# Side-chain preferences of a minibinder against a HEAT repeat protein

Target, a HEAT repeat-containing protein from Actinomycetes (possibly a single domain): MTAAKRFERAMRLMRRHDPQSQEDGFRLLLPHAADHVGELLQAFADEHDHGLRCWLLELIGAARSPAALPLLVEQLHGDDTSLREWAARGLRLLDTKPAREHLWRARADGLIG

Starting design, a 64-residue minibinder: MSEEEEEEIREELIALAKRLNELSFAERLRELRRIAEKFGIPSAEAIEAYLEIRDELEEEEAAQ

This is the structural model for those sequences.
């Protein structure tokens, strides 16, 4: 299966309504998250379903890519508590100097615990 | 991680897998994160373990 077909199949599964298909889609991408950073960032930006956005952030964090820093920081400052928490987790995994500085600031500002 | 902690993790993940249809997509991820934090393991490890247990439960049911 090509990488492009993997991403398309995974997103189709994650967008279904049955829990097993949703989780199977996540499983398909998780070990390959670093191969799909641009697609994951775009999918998150286009997605409106809160649950799927959270699972996409988990995948984006798992990719450990500096390319995700702007999106993770954006979510860290958003008004959704769950997305802030998942973004903070992604920034901890990234663990670059800028990621750590953003986390410190967000805690000082009371946005995360 | 101790054998007691491994069994506790397994018990929590089994309970979560049995509640699959009761929880939303977001709620399931939140529970997996809670379990991972409780036992000090990465979320990815908790999710992978959960998925293996889910598959085992499905295989047992299909064999019935």
């Amino acid at each position: 299966m090509t990488a492009a077909k993997r991403f398309e199949r995974a997103m189709r599964l994650m967008r279904r309504h049955d829990p097993q298909s949703q989780e199977d889609g996540f499983r398909l991408l998780l070990p390959h998250a670093a191969d799909h950073v641009g697609e994951l960032l775009q999918a998150f930006a286009d997605e409106h379903d809160h649950g799927l956005r959270c699972w996409l952030l988990e995948l984006i964090g798992a990719a450990r890519s500096p390319a995700a820093l702007p999106l993770l920081v954006e979510q860290l400052h958003g008004d959704d508590t769950s997305l802030r928490e998942w973004a903070a987790r992604g920034l901890r995994l990234l663990d670059t100097k800028p990621a750590r500085e953003h986390l410190w600031r967000a805690r000082a500002d009371g946005l995360i615990g | 991680m101790s054998e007691e902690e491994e069994e506790e993790i397994r018990e929590e993940l089994i309970a979560l897998a049995k509640r699959l249809n009761e929880l939303s997509f977001a709620e399931r991820l939140r529970e997996l994160r809670r379990i991972a934090e409780k036992f000090g393991i990465p979320s990815a490890e908790a999710i992978e373990a959960y998925l293996e247990i889910r598959d085992e439960l499905e295989e047992e049911e299909a064999a019935q």

The site lay mainly on the target's helices, where Phe26, Leu52, Cys54, Trp55 and Trp86 offered nonpolar surface among charged residues such as Glu23, Arg27, Glu58 and Arg89. The binder faced it chiefly with helices 2 and 3. All structures and binding effects here were computed rather than measured. Each variant was made from the working design, the best so far, and compared with it. Mutated residues always belong to the binder, and the partners they touch to the target.

## The tryptophan face and its polar borders

The first variant combined leucine 29 to phenylalanine with arginine 33 to tyrosine, both in helix 2. Leu29 had packed against the target's Cys54, Trp55 and Trp86, while Arg33 touched Trp86 and formed a salt bridge with Glu85. With both mutations, affinity was predicted to fall. Phe29 kept the leucine's partners and added Glu58, Tyr33 lay against Trp86 and Arg89, and the binder's Ser43 gained a hydrogen bond to Glu58. Crowding or the lost salt bridge may have been responsible, but neither mutation could be blamed individually.

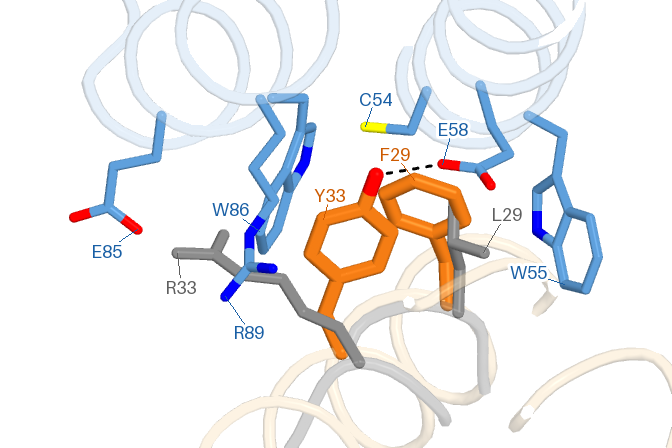
Leucine 29 to phenylalanine and arginine 33 to tyrosine near Trp55, Glu85 and Trp86, with old side chains gray, new ones orange and target residues blue. Here and below, any dashes link polar atoms that lie close in one sampled model; a bond that most other predictions lack is treated as absent in the text.

Serine 43 to glutamine, in helix 3, replaced a hydrogen-bond partner of the target's Arg89. Against the working design, the variant was computed to be far worse. It could not be placed with confidence. Glutamine also forms hydrogen bonds, so its length was the likelier difficulty.

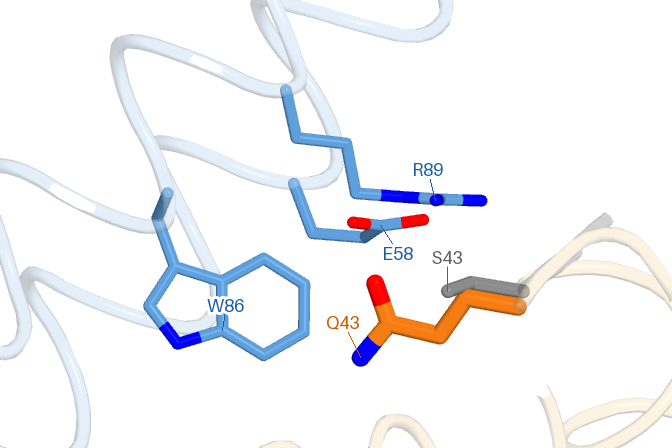
Serine 43 to glutamine, laid onto the earlier pose near Glu58, Trp86 and Arg89.

Phenylalanine 25 to valine altered a helix 2 residue that packed against Gln22, Leu52 and Trp55 and made a backbone hydrogen bond with Trp55. Following this mutation, predicted binding was much weaker, and no reliable complex emerged. Valine was probably too short to fill the space.

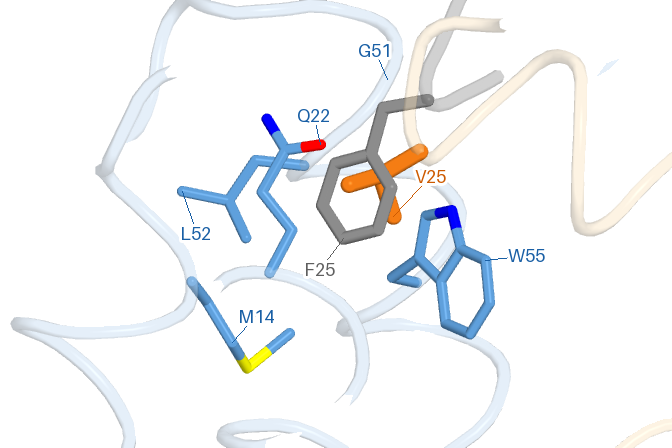
Phenylalanine 25 to valine, laid onto the earlier pose near Gln22, Leu52 and Trp55.

Tyrosine 50 to asparagine removed a helix 3 side chain that both rested on Glu23 and hydrogen-bonded to it. With asparagine there, affinity was expected to drop sharply. The binder's position became uncertain, plausibly because asparagine lacked the ring's surface and reach.

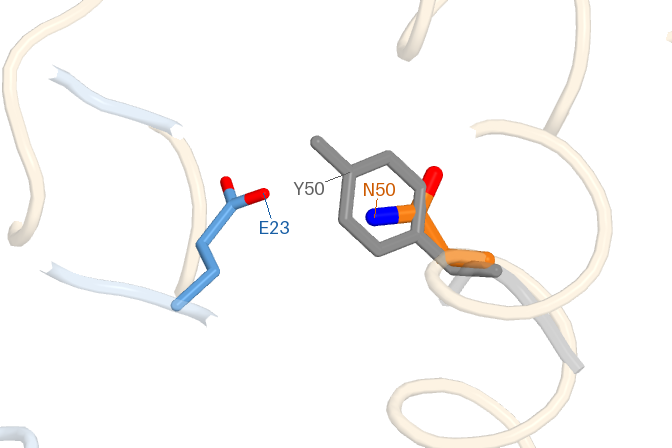
Tyrosine 50 to asparagine, laid onto the earlier pose beside Glu23.

Serine 43 to valine exchanged the hydroxyl that bonded to Arg89 for a branched, nonpolar group. The comparison put modelled binding far below that of the working design, with no dependable pose. Valine cannot hydrogen-bond through its side chain and may also have been too broad.

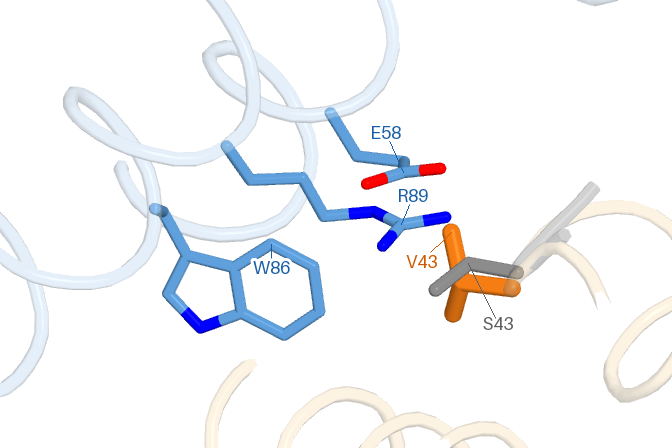
Serine 43 to valine, laid onto the earlier pose near Glu58, Trp86 and Arg89.

Leucine 29 to serine shortened the residue lying against Cys54, Trp55 and Trp86. After this change, the target was predicted to be bound far less well, and no convincing arrangement was found. A small polar group probably left the tryptophans poorly covered.

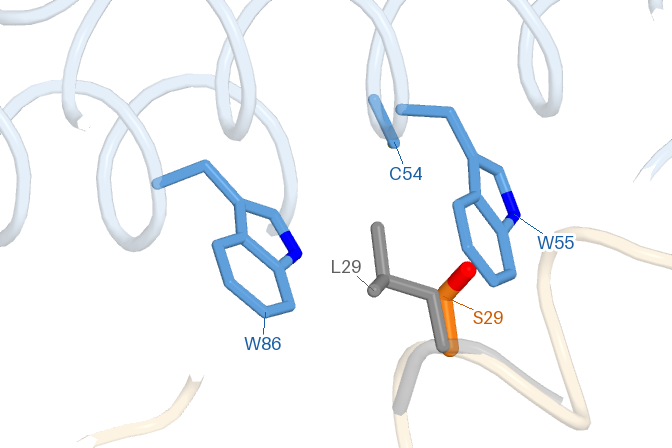
Leucine 29 to serine, laid onto the earlier pose near Cys54, Trp55 and Trp86.

Alanine 26 to valine enlarged a helix 2 residue that only grazed His50, Gly51 and Trp55. With valine, predicted affinity held about steady, and the mutation was not kept. Val26 packed against Gly51 and Cys54, apparently adding too little to matter.

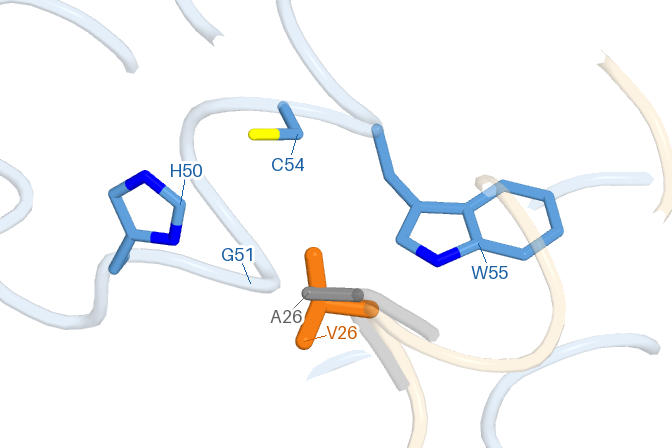
Alanine 26 to valine near His50, Gly51, Cys54 and Trp55.

Serine 43 to glutamate offered an acid to the serine's partner, Arg89. Relative to the working design, the computed result was much poorer and the pose unresolved. The target's nearby Glu58 may have repelled the acid, but all three replacements were larger than serine, suggesting limited room.

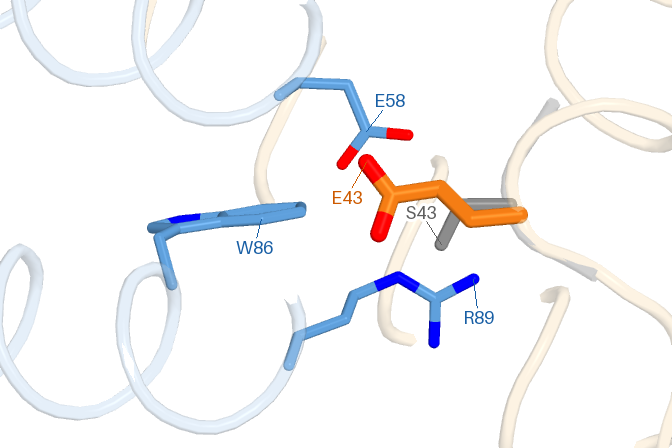
Serine 43 to glutamate, laid onto the earlier pose near Glu58, Trp86 and Arg89.

Phenylalanine 25 to methionine put a flexible chain in place of the ring against Gln22, Leu52 and Trp55. Following this mutation, the target was predicted to be bound better, and the variant became the working design. Met25 preserved those contacts and the backbone hydrogen bond while also reaching Gly51, although the binder's Glu48 lost touch with Leu30. Methionine probably combined the reach that valine lacked with a closer fit than the rigid ring allowed.

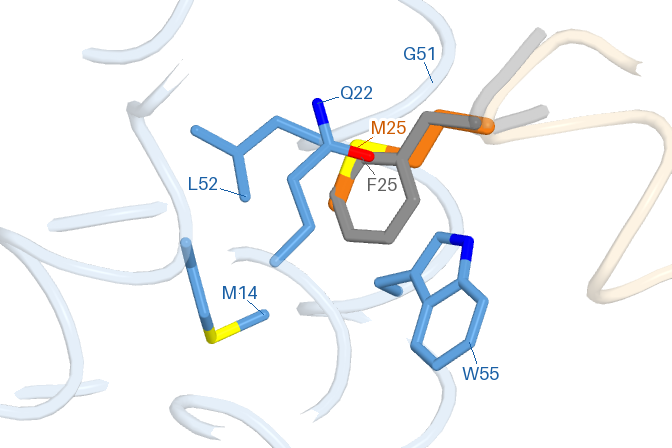
Phenylalanine 25 to methionine near Gln22, Gly51, Leu52 and Trp55.

The next variant paired leucine 32 to phenylalanine with arginine 33 to glutamate. Leu32 had only brushed Trp55, while Arg33 now lay against Trp86 and the like-charged Arg89. With this pair, predicted affinity fell steeply, and no trustworthy pose remained. Either the added bulk or the reversed charge could have been the cause.

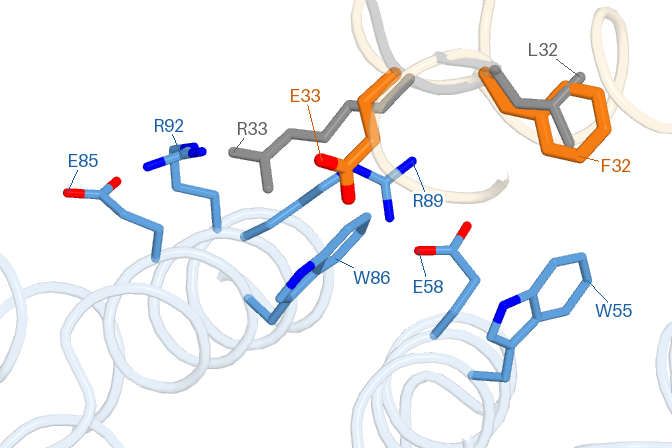
Leucine 32 to phenylalanine and arginine 33 to glutamate, laid onto the earlier pose near Trp55, Glu85, Trp86 and Arg89.

## The surface around target Glu23 and Arg27

Leucine 51 to tryptophan enlarged a helix 3 residue that packed on Arg27 and made a backbone hydrogen bond with it. Set against the working design, the variant's computed binding was far worse. Trp51 still touched Arg27, but the hydrogen bond disappeared. The binder also lost its contacts from Leu29 to Cys54 and Ile47 to Phe26, and Arg54's hydrogen bond to the Gln20 backbone. The large ring may have levered the surfaces apart.

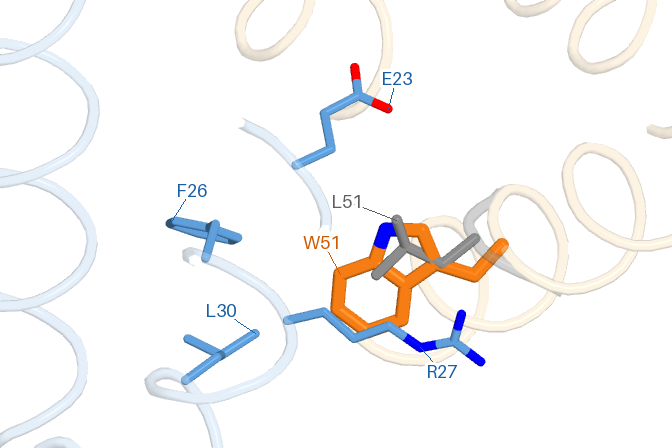
Leucine 51 to tryptophan near Glu23, Phe26, Arg27 and Leu30.

Arginine 28 to glutamine neutralized a helix 2 residue that packed on Pro19, hydrogen-bonded to Gln22 and formed a salt bridge with Glu23. Afterwards the target was expected to be held much more weakly, and the binder's placement was unreliable. Both the charge and the length of arginine probably mattered.

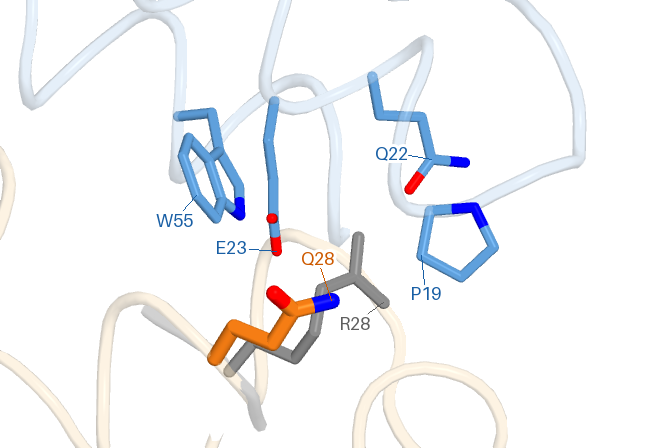
Arginine 28 to glutamine, laid onto the earlier pose near Pro19, Gln22 and Glu23.

## The edge around target Trp86 and Arg89

Glutamate 37 to aspartate shortened a helix 2 residue that had no consistent target contact. With aspartate, affinity was predicted to rise, and the mutation joined Met25 in the working design. Asp37 formed a salt bridge with Arg89, perhaps because the shorter chain held its charge in a better position.

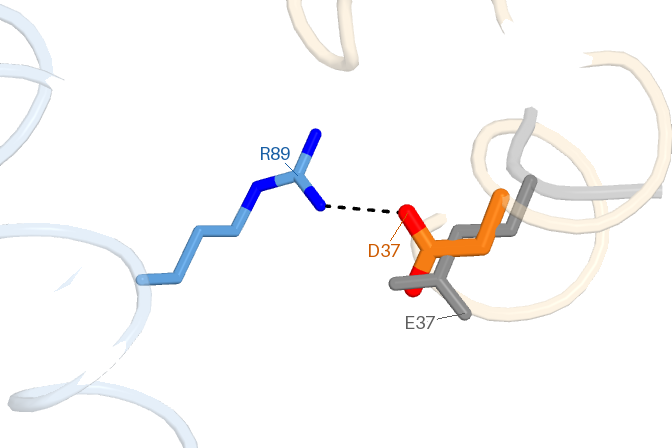
Glutamate 37 to aspartate beside Arg89.

Arginine 33 to valine removed the positive charge from the residue against Trp86 and Arg89. The variant and the working design were computed to be roughly equivalent, so Arg33 stayed. Val33 kept both contacts, suggesting that packing here did not require a charge.

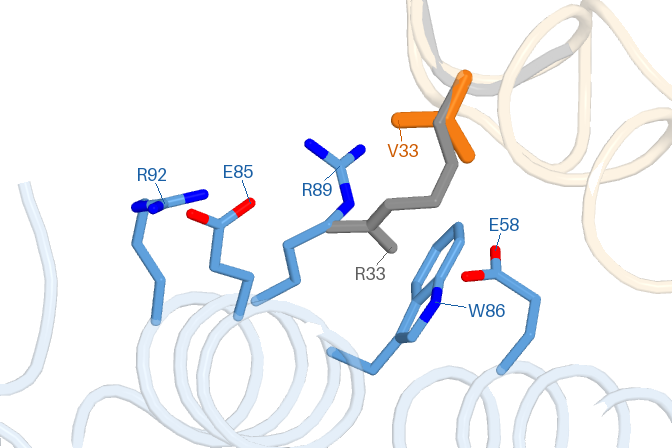
Arginine 33 to valine near Glu85, Trp86 and Arg89.

Arginine 33 to glutamate, now alone, reversed the charge beside Trp86 and Arg89. Following this mutation, predicted binding was far weaker. The binder adopted a different pose, in which Glu33 had no lasting target contact. Despite the prospect of pairing with Arg89, an acid may have been poorly suited to the tryptophan surface and the nearby Glu58 and Glu85.

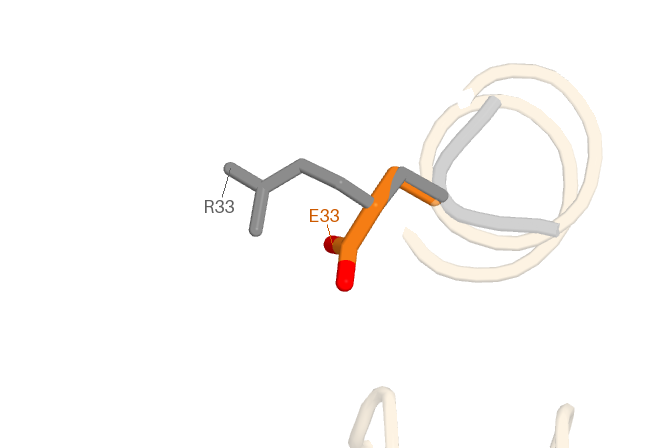
Arginine 33 to glutamate, with the old binder laid onto the new pose and no target residue close enough to draw.

Alanine 26 to leucine was then combined with arginine 33 to valine. Ala26 had made only glancing contact with His50, Gly51 and Trp55, and Arg33 lay against Trp86 and Arg89. With both mutations, predicted affinity rose, and both were kept. Leu26 packed against Cys54 and Trp86, Val33 retained the arginine's partners, and the binder's Arg30 gained a hydrogen bond to Ser82. Since Val33 alone had made little difference, the gain probably involved Leu26 reaching Trp86, which Val26 had not done. Leu26 was never tested alone, however, so the two may have cooperated.

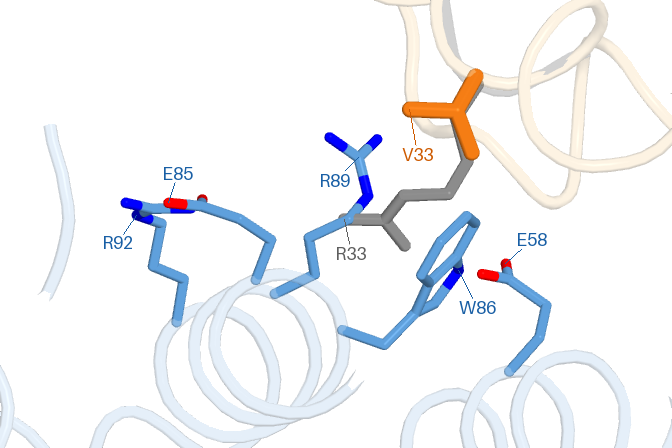
Arginine 33 to valine, one of this variant's two mutations, near Glu85, Trp86 and Arg89.

## The interface as a whole

The best design carried Met25, Leu26, Val33 and Asp37. It was predicted to bind far better than the starting design, with a confidently modelled interface.

Final sequence: MSEEEEEEIREELIALAKRLNELSMLERLRELVRIADKFGIPSAEAIEAYLEIRDELEEEEAAQ

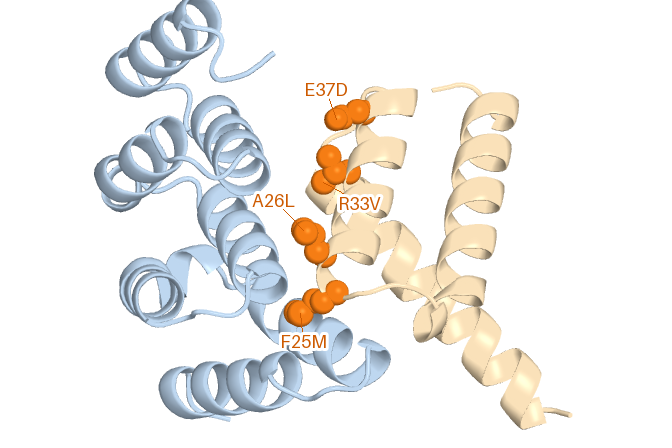
The final complex, with the target pale blue, the binder pale orange and side chains that differ from the start as orange spheres.

The predictions favored nonpolar binder side chains over the target's Cys54, Trp55 and Trp86: flexible methionine at 25, leucine at 29, and leucine at 26 together with valine at 33. Around this core, they favored Arg28 and Tyr50 against the target's Glu23, a short acid at 37 against Arg89, and a moderately sized leucine at 51 against Arg27. Position 43 suited a small serine, which in the final model hydrogen-bonded to Glu58. The binder's Arg54 and Asp55 added salt bridges, although neither was varied. The predictions argued against short side chains at 25, 29 or 50, loss of the arginine at 28, glutamate at 33, larger residues at 43, and a bulky ring at 51.